# A minibinder for a Bacillota SMI1/KNR4 family protein

The target was an SMI1/KNR4 family protein from Bacillota. Its site spanned several strands and adjoining loops, mixing small side chains and accessible backbone with acidic residues.

Target sequence: MKIELYEENQAICMEDIKDFEDKMHISLPKDYIAFMLCQNGGNPKVCEFELPDKSNCSVVNEFYPIGSMENNLYKMNYLEDYSDGFIAIGDDSCGNEILLKVNGENIGEIYFYDHDVDPEEENNMHYLAKSLTDFLKLLK

Starting minibinder, 75 residues: MKVDVEELINEFLDVVERHKEKFRVEVYRDGDSVEIIVRRRKTGRITVQYINRKGYEEKFKRAINVQIKYIERAR

This is the structural model for those sequences.
């Protein structure tokens, strides 16, 4: 699936994907791999999505690319622990993250990580979509 | 669509000022670039917005409008 971006990152190949998977000790969902091979992250032009509380919305800032750039997927994940088999694949315009389930049950699901919620008091992780492909279809 | 970046920045700064007990903001200008750094005082988290290229004005507008609503609703 291809989306409209402000600019394209340098393309990657399966060897780049395998290297990332090896470094992180994970297996990525097939549709996420296909997206990354087609478009290596980037800043989407069609970018608004509804939060679970339908009265609120946010904006995808970017999907993190694989490579040596400053905002690369590996760097954005080795400094953070989202736990329970998630990685961050992008962020919103308010400093929150878009997560991908990569281990355990429901692999491929997309969640929103809300930094304004104390995880010891409330659930800070909110379901958005069954897959990256479905999440991309929700953007307006 | 026509976007007045300076008017949007000014509106945003007014909103942050009304909520300064919860947020602080810094604005940096360098030629055609504008960097806006918003820090939530409770958590120390930072968000950064840039406008540094022709054609990004619509994305900047959407991002700032979402941030305004976020600041107005923040606990």
């Amino acid at each position: 699936m291809k989306i409209e971006l402000y600019e394209e990152n340098q393309a990657i190949c399966m060897e780049d994907i395998k290297d990332f998977e090896d470094k992180m000790h994970i297996s990525l969902p097939k549709d996420y791999i296909a997206f990354m091979l087609c478009q290596n992250g980037g800043n989407p032009k069609v970018c608004e999505f509804e939060l679970p509380d339908k009265s609120n919305c946010s904006v995808v800032n970017e999907f993190y690319p694989i490579g040596s750039m400053e905002n690369n997927l590996y760097k954005m994940n080795y400094l953070e622990d989202y736990s329970d088999g998630f990685i961050a694949i992008g962020d919103d315009s308010c400093g929150n993250e878009i997560l991908l389930k990569v281990n355990g049950e429901n692999i491929g699901e997309i969640y929103f990580y809300d930094h304004d919620v104390d995880p010891e008091e409330e659930n800070n992780m909110h379901y958005l979509a069954k897959s990256l492909t479905d999440f991309l279809k929700l953007l307006k | 669509m026509k976007v007045d970046v300076e008017e949007l920045i000014n509106e945003f700064l007014d909103v942050v000022e009304r909520h300064k007990e919860k947020f602080r903001v810094e604005v940096y200008r360098d030629g055609d670039s504008v960097e806006i750094i918003v820090r939530r005082r409770k958590t120390g988290r930072i968000t950064v917005q840039y406008i540094n290229r022709k054609g990004y004005e619509e994305k900047f507008k959407r991002a700032i409008n979402v941030q305004i609503k976020y600041i107005e609703r923040a606990r």

All statements here about structure and binding rest on computation, not experiment.

At the start, the binder's second helix lay across the site. Binder Lys59 reached in beside target Tyr6 and Cys47, binder Val66 rested on target Ser58 and Val59, and binder Tyr70 met target Cys94 and Asp116. Binder Arg40, Arg45, Arg53 and Arg75 formed salt bridges with target Asp116, Glu97, Glu7 and Glu122, respectively. Each design was made from the best one so far, called the template. Below, residues belong to the binder unless identified as the target's.

## Design 1: Y56N and Y70R

With Y56N in a loop and Y70R in the second helix, predicted affinity was lower than for the starting template. Asn56 still lay against target Tyr6. Arg70 kept contact with target Cys94 and reached the backbone of target Cys57, but gave up the tyrosine's packing and hydrogen bond with target Asp116. Losing either aromatic ring could have been responsible.

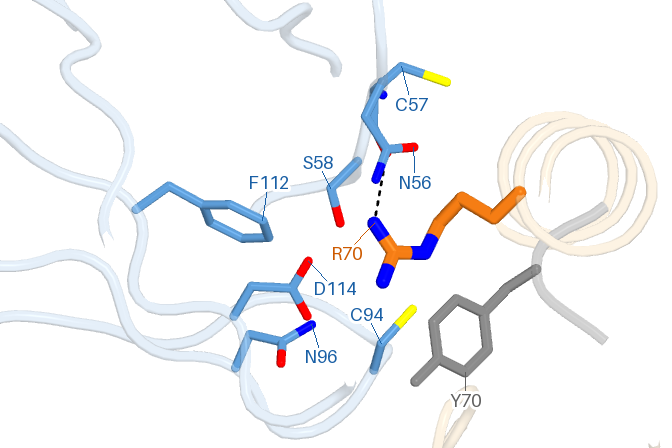
Y70R near target Cys57 and Cys94, with the old side chain gray, the new one orange and target residues blue. Throughout, dashed lines are the polar contacts of just the one model drawn; the description keeps to bonds found in a majority of the models.

## Design 2: R53Y and V66R

The loop substitution R53Y and the helix substitution V66R made binding far less likely, by the model. No reliable placement emerged, leaving only the old contacts to interpret. Tyrosine could not reproduce the salt bridge to target Glu7, and a long, charged arginine may have fitted poorly where Val66 had met target Ser58 and Val59.

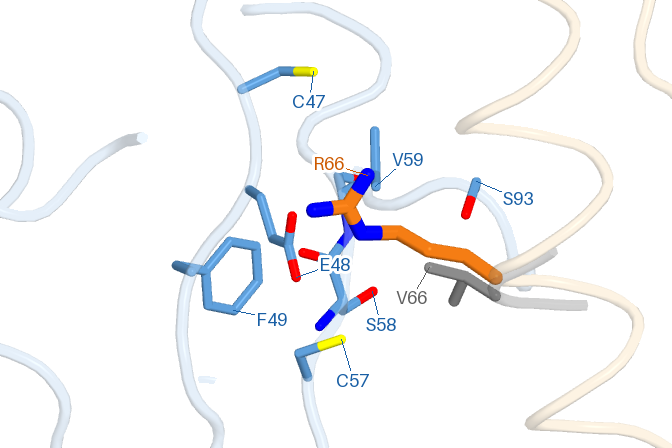
V66R laid onto the template's pose, near target Ser58 and Val59.

## Design 3: K59L, R62W and R73Y

Combining K59L, R62W and R73Y along the second helix weakened the modelled interaction greatly, and the binder's position became uncertain. Lys59 had hydrogen-bonded to target Asn43 and the backbone of target Pro44, Val60 and Asn61, which a leucine side chain cannot do. The replaced arginines had also made hydrogen bonds, to target Lys140 and Asn56, so the lysine could not be singled out.

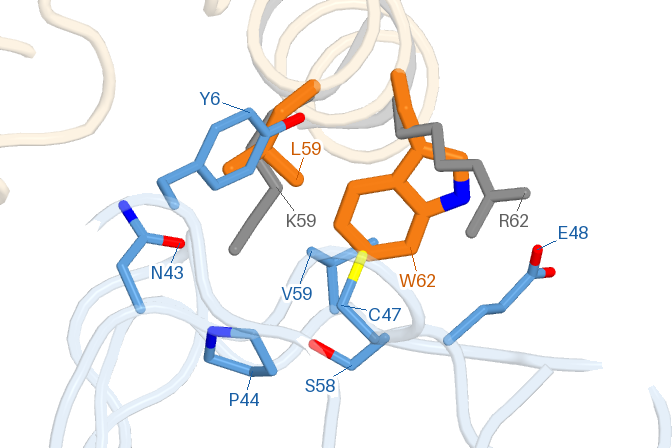
K59L and R62W laid onto the template's pose, near target Tyr6, Asn43 and Cys47.

## Design 4: Y56E, K59N and Y70F

Y56E, K59N and Y70F together were expected to hurt severely. The model found no convincing complex. Glutamate put a charge where a ring had met target Tyr6, asparagine was probably too short to reach the lysine's partners, and phenylalanine lacked the hydroxyl for bonding to target Asp116.

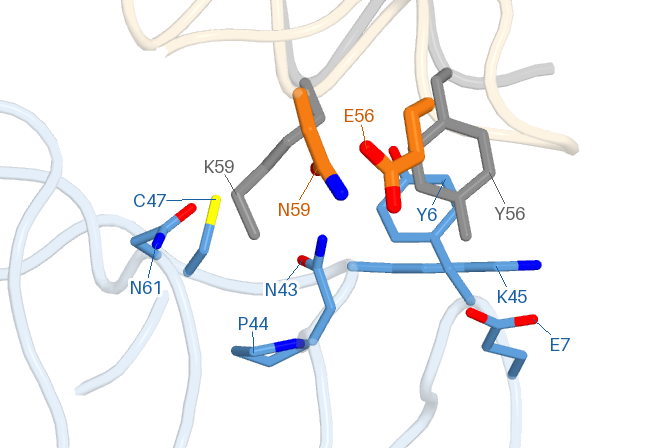
K59N and Y56E superimposed on the template's pose, near target Tyr6, Glu7 and Asn43.

## Design 5: R53M, R62G and V66I

Predicted affinity fell sharply with R53M, R62G and V66I. Without a dependable pose, the cause remained open. Methionine removed the charge that had paired with target Glu7, glycine may have loosened the helix, and isoleucine added bulk beside target Ser58 and Val59.

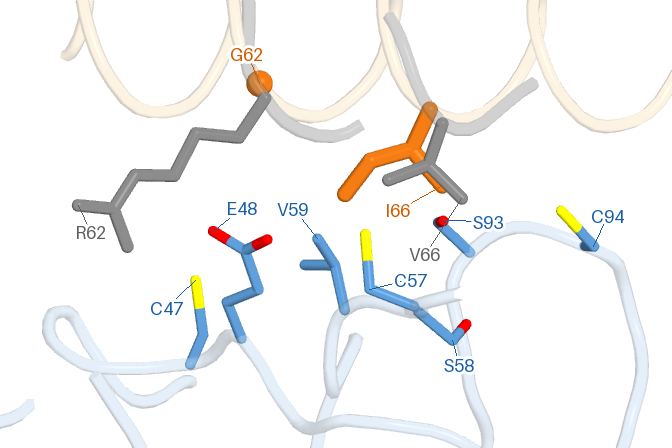
V66I and R62G laid onto the template's pose, near target Glu48, Ser58 and Val59.

## Design 6: R53V, K59R and R75N

The design carrying R53V, K59R and R75N was much less likely to bind, by the model, and could not be placed with confidence. The loop substitutions removed the arginines that had paired with target Glu7 and Glu122. Position 59 stayed positive, but a broad guanidinium group may not have suited the space around the lysine's compact tip.

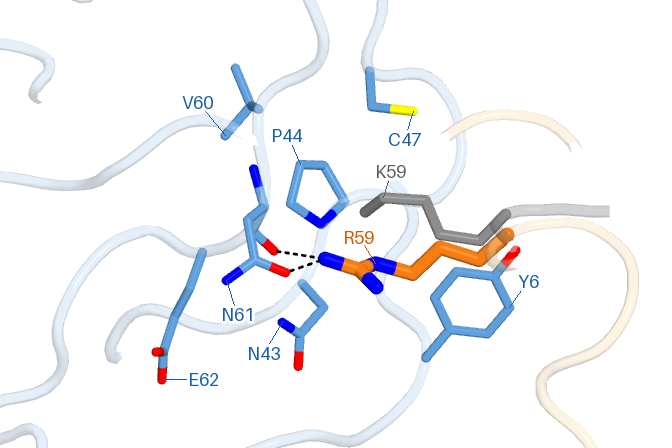
K59R with target Asn43, Pro44, Val60 and Asn61.

## Design 7: A63H, V66F and R73Y

The modelled interaction got far weaker with the helix substitutions A63H, V66F and R73Y. No trustworthy arrangement was found. Ala63 had only grazed target Ser93, while Val66 had sat directly on target Ser58 and Val59, so rigid rings at both positions may have held the helix away. The arginine that had bonded to target Asn56 was also gone.

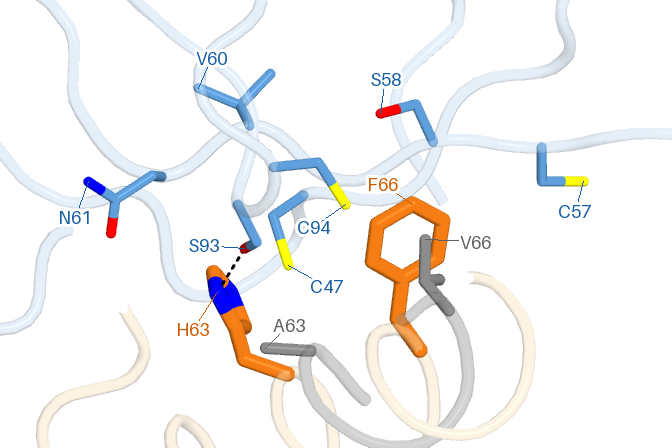
V66F and A63H with target Ser58, Asn61 and Ser93.

## Design 8: R40Q, K59H and V66S

R40Q in the second strand, with K59H and V66S in the helix, gave much lower predicted affinity. The binding mode was unresolved, but each substitution plausibly cost something. Glutamine lacked the charge to pair with target Asp116, histidine lacked lysine's reach, and serine offered less nonpolar surface to target Val59.

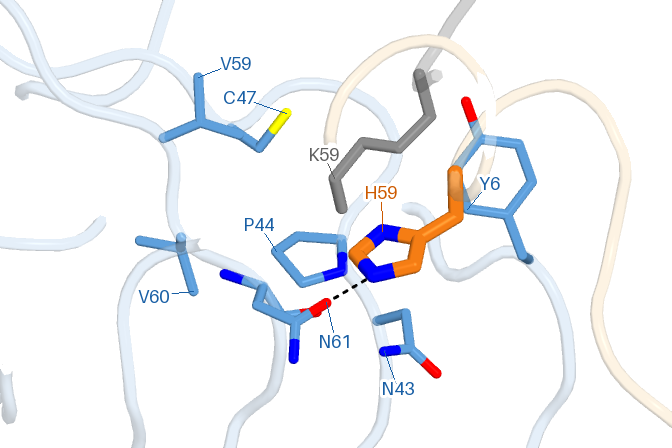
K59H with target Tyr6, Asn43 and Asn61.

## Design 9: V48P, R62A and A63M

With V48P in a loop and R62A and A63M in the helix, the modelled interaction became far stronger, and this design became the template. Val48 had made no consistent contact and Ala63 very little, whereas Pro48 and Met63 both settled against target Asn61 and Ser93. Tyr50 gained packing on target Ser93 and a hydrogen bond to its backbone, and Arg45 gained a salt bridge to target Glu80.

Ala62 gave up the arginine's bond to the backbone of target Lys140, and Arg45 and Gln67 also lost bonds to target backbone. Fuller packing around target Ser93 probably outweighed these losses, although no substitution was tested alone.

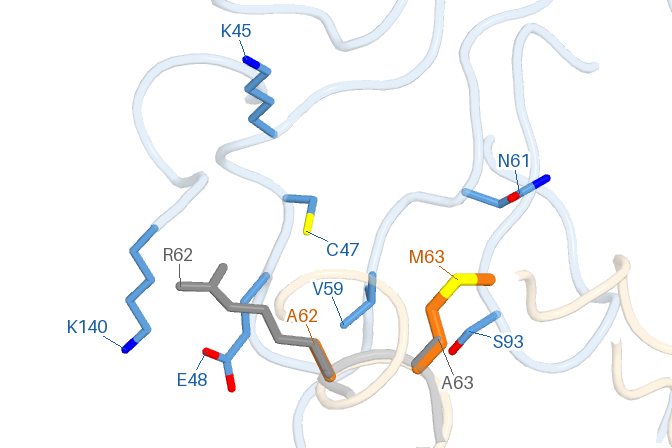
R62A and A63M with target Val59, Asn61, Ser93 and Lys140.

## Design 10: G55A, M63T and Y70K

Against the new template, G55A, M63T and Y70K lowered predicted affinity steeply. Loop position 55 still only brushed target Tyr6. Thr63 hydrogen-bonded to target Ser93 but no longer covered target Asn61, and Lys70 exchanged target Asp116 for target Asn56 and Cys57. The binder shifted, and Arg45 lost its links to target Glu80, Glu97 and His115. The new hydrogen bonds apparently could not compensate.

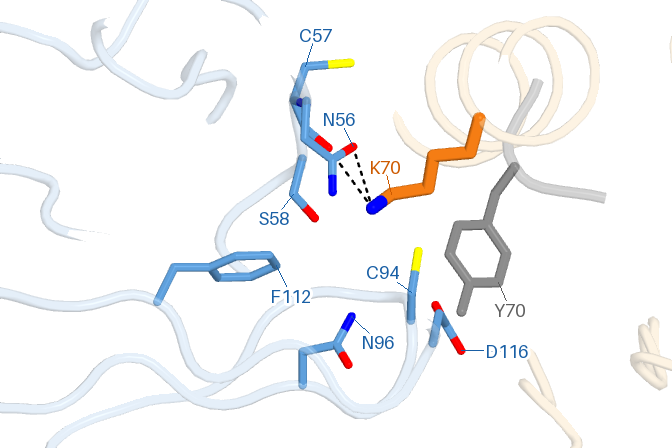
Y70K with target Asn56, Cys57, Cys94 and Asp116.

## Design 11: Y56Q, M63A and Y70R

The set Y56Q, M63A and Y70R was expected to hurt. Gln56 stayed on target Tyr6 and bonded to target Asn43 instead of target Glu7, while Arg70 formed salt bridges with target Asp92 and Asp116. However, Ala63 surrendered the methionine's packing, and Pro48 lost contact with target Asn61. The added charge pairs seemed unable to make up for the lost methionine and aromatic rings.

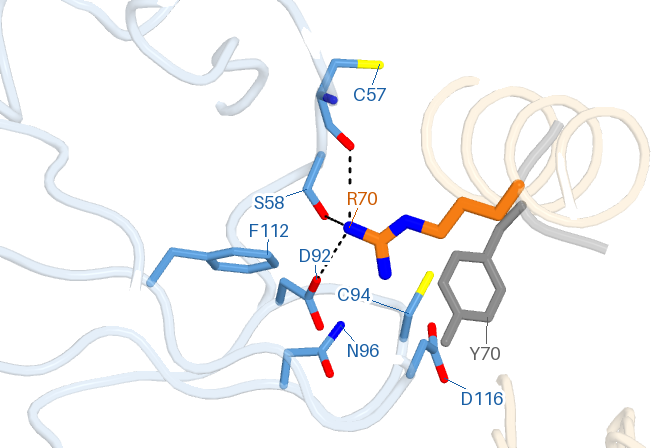
Y70R with target Asp92, Cys94 and Asp116.

## Design 12: Y50F, Y56A and R73M

By the model, Y50F, Y56A and R73M left the design far less likely to bind. In the third strand, Phe50 lost both the hydrogen bond and the packing with target Ser93, suggesting that the hydroxyl had held the ring in place. Ala56 still touched target Tyr6 but could not bond to target Glu7, and Met73 let go of target Asn56. The cost of each loss could not be separated.

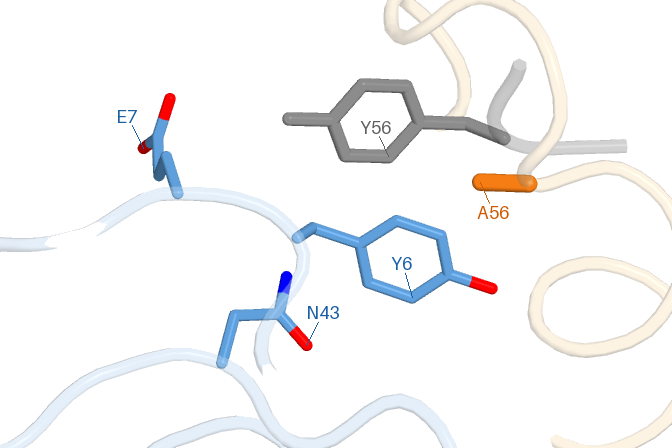
Y56A with target Tyr6, Glu7 and Asn43.

## Design 13: I46S and Q67I

Predicted affinity was higher with I46S in a loop and Q67I in the helix, and both were carried into the template. These positions only skimmed the target's Ser93 to Gly95 stretch, before and after. Val66 gained contact with target Ser93, while Arg45 lost its salt bridge to target Glu97 and Arg73 its packing on target Asn56. The contacts did not clearly explain the gain.

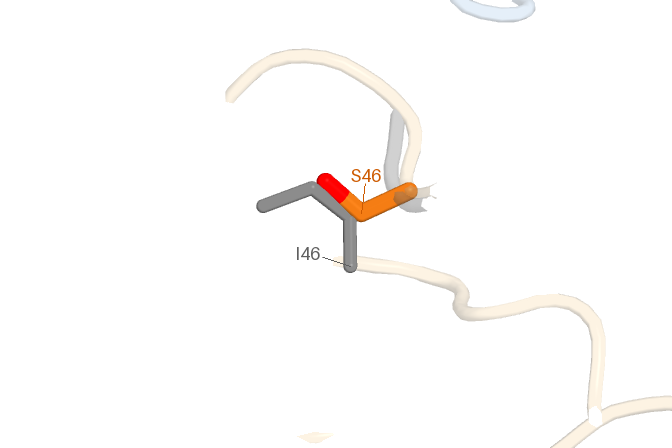
I46S, with no target residue close enough to be drawn.

## Design 14: R40K and P48K

R40K and P48K made the modelled interaction much weaker than the updated template's. Arg40 had paired with target Asp116 and bonded to the backbone of target Cys94; Lys40 hardly reached the aspartate, so charge alone seemed insufficient. Lys48 found no lasting partner where proline had fitted against target Asn61 and Ser93, and it may also have made the loop more flexible.

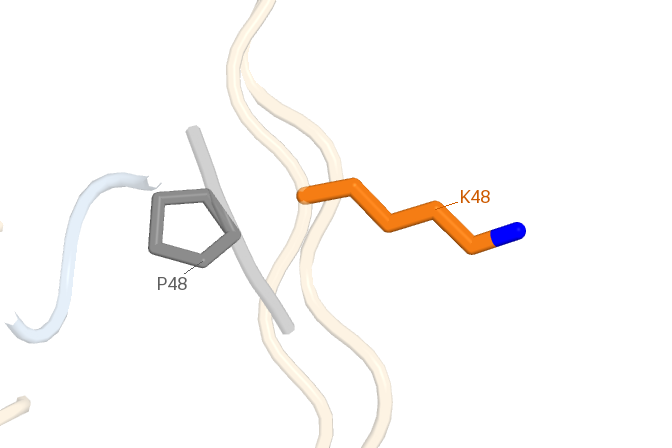
P48K with the old binder laid onto the new pose and no target residue near enough to be drawn.

## Design 15: R53M, E58D and Y70R

A large drop in predicted affinity followed R53M, E58D and Y70R. Positions 53 and 58 had been marginal in this template. Arg70 engaged target Asn56, Cys57 and Asp92 but left target Cys94 and Asp116, and Arg40 lost its bonds to that same pair. This pointed to position 70 as the likeliest cause, without isolating it.

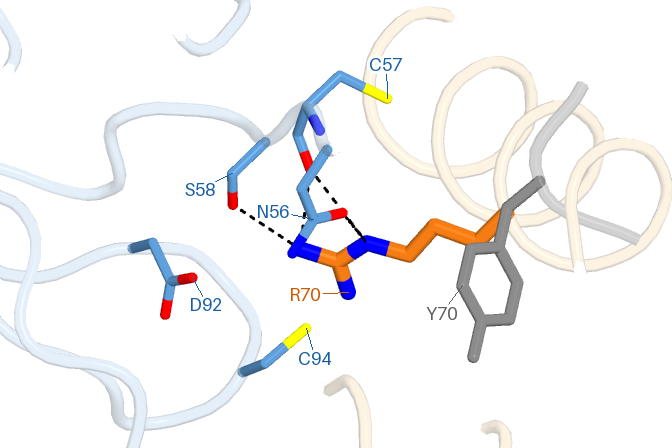
Y70R near target Asn56, Cys57 and Asp92, with the old binder laid onto the new pose.

## Design 16: R45I, K59R and V66T

Together, R45I, K59R and V66T were expected to hurt greatly. Ile45 still leaned on target His115 but lost the hydrogen bond to it and the salt bridge to target Glu80. Arg59 bonded to target Asn61 but no longer to target Asn43, Pro44 or Val60, consistent with a site shaped for lysine. Thr66 touched target Ser93 but came away from target Ser58 and Val59.

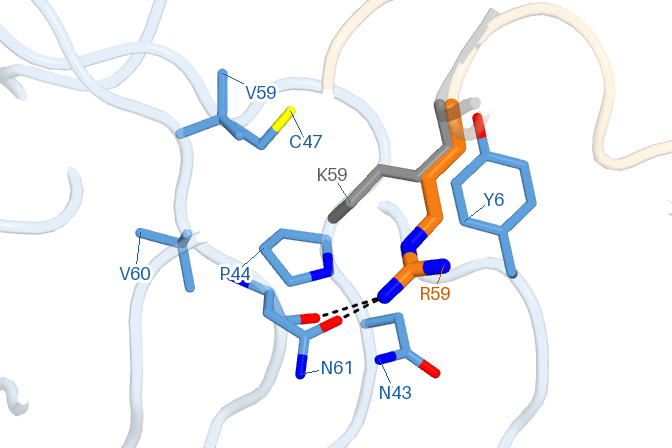
K59R with target Tyr6, Asn43, Pro44 and Asn61.

## What this target wants from a binder

Design 13 was the best overall, carrying I46S, V48P, R62A, A63M and Q67I. Its predicted affinity was far higher than at the start, and its interface was modelled with confidence.

Final sequence: MKVDVEELINEFLDVVERHKEKFRVEVYRDGDSVEIIVRRRKTGRSTPQYINRKGYEEKFKAMINVIIKYIERAR

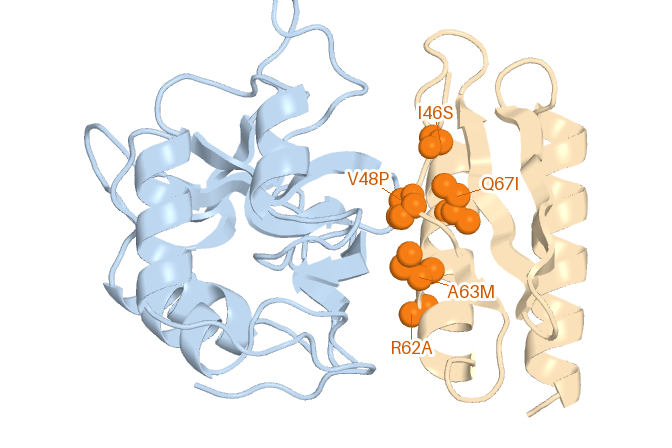
The final complex, with the target pale blue, the binder pale orange and side chains that differ from the start as orange spheres.

The predictions favored lysine at binder position 59, donating hydrogen bonds to target Asn43 and nearby backbone. They favored nonpolar packing from Pro48, Met63 and a compact Val66 over target Ser58, Val59, Asn61 and Ser93. Tyrosines supplied both packing and hydrogen bonds: Tyr50 at target Ser93, Tyr56 at target Tyr6 and Glu7, and Tyr70 at target Cys94 and Asp116. Arg40 and Arg45 complemented target Asp116 and Glu80, whereas Arg62 appeared dispensable.

The predictions argued against replacing Lys59, even with arginine, against bulkier or polar residues at position 66, and against trading Tyr70 for a positive charge despite the nearby acids. Because substitutions always came in groups, these preferences remained inferences from combinations.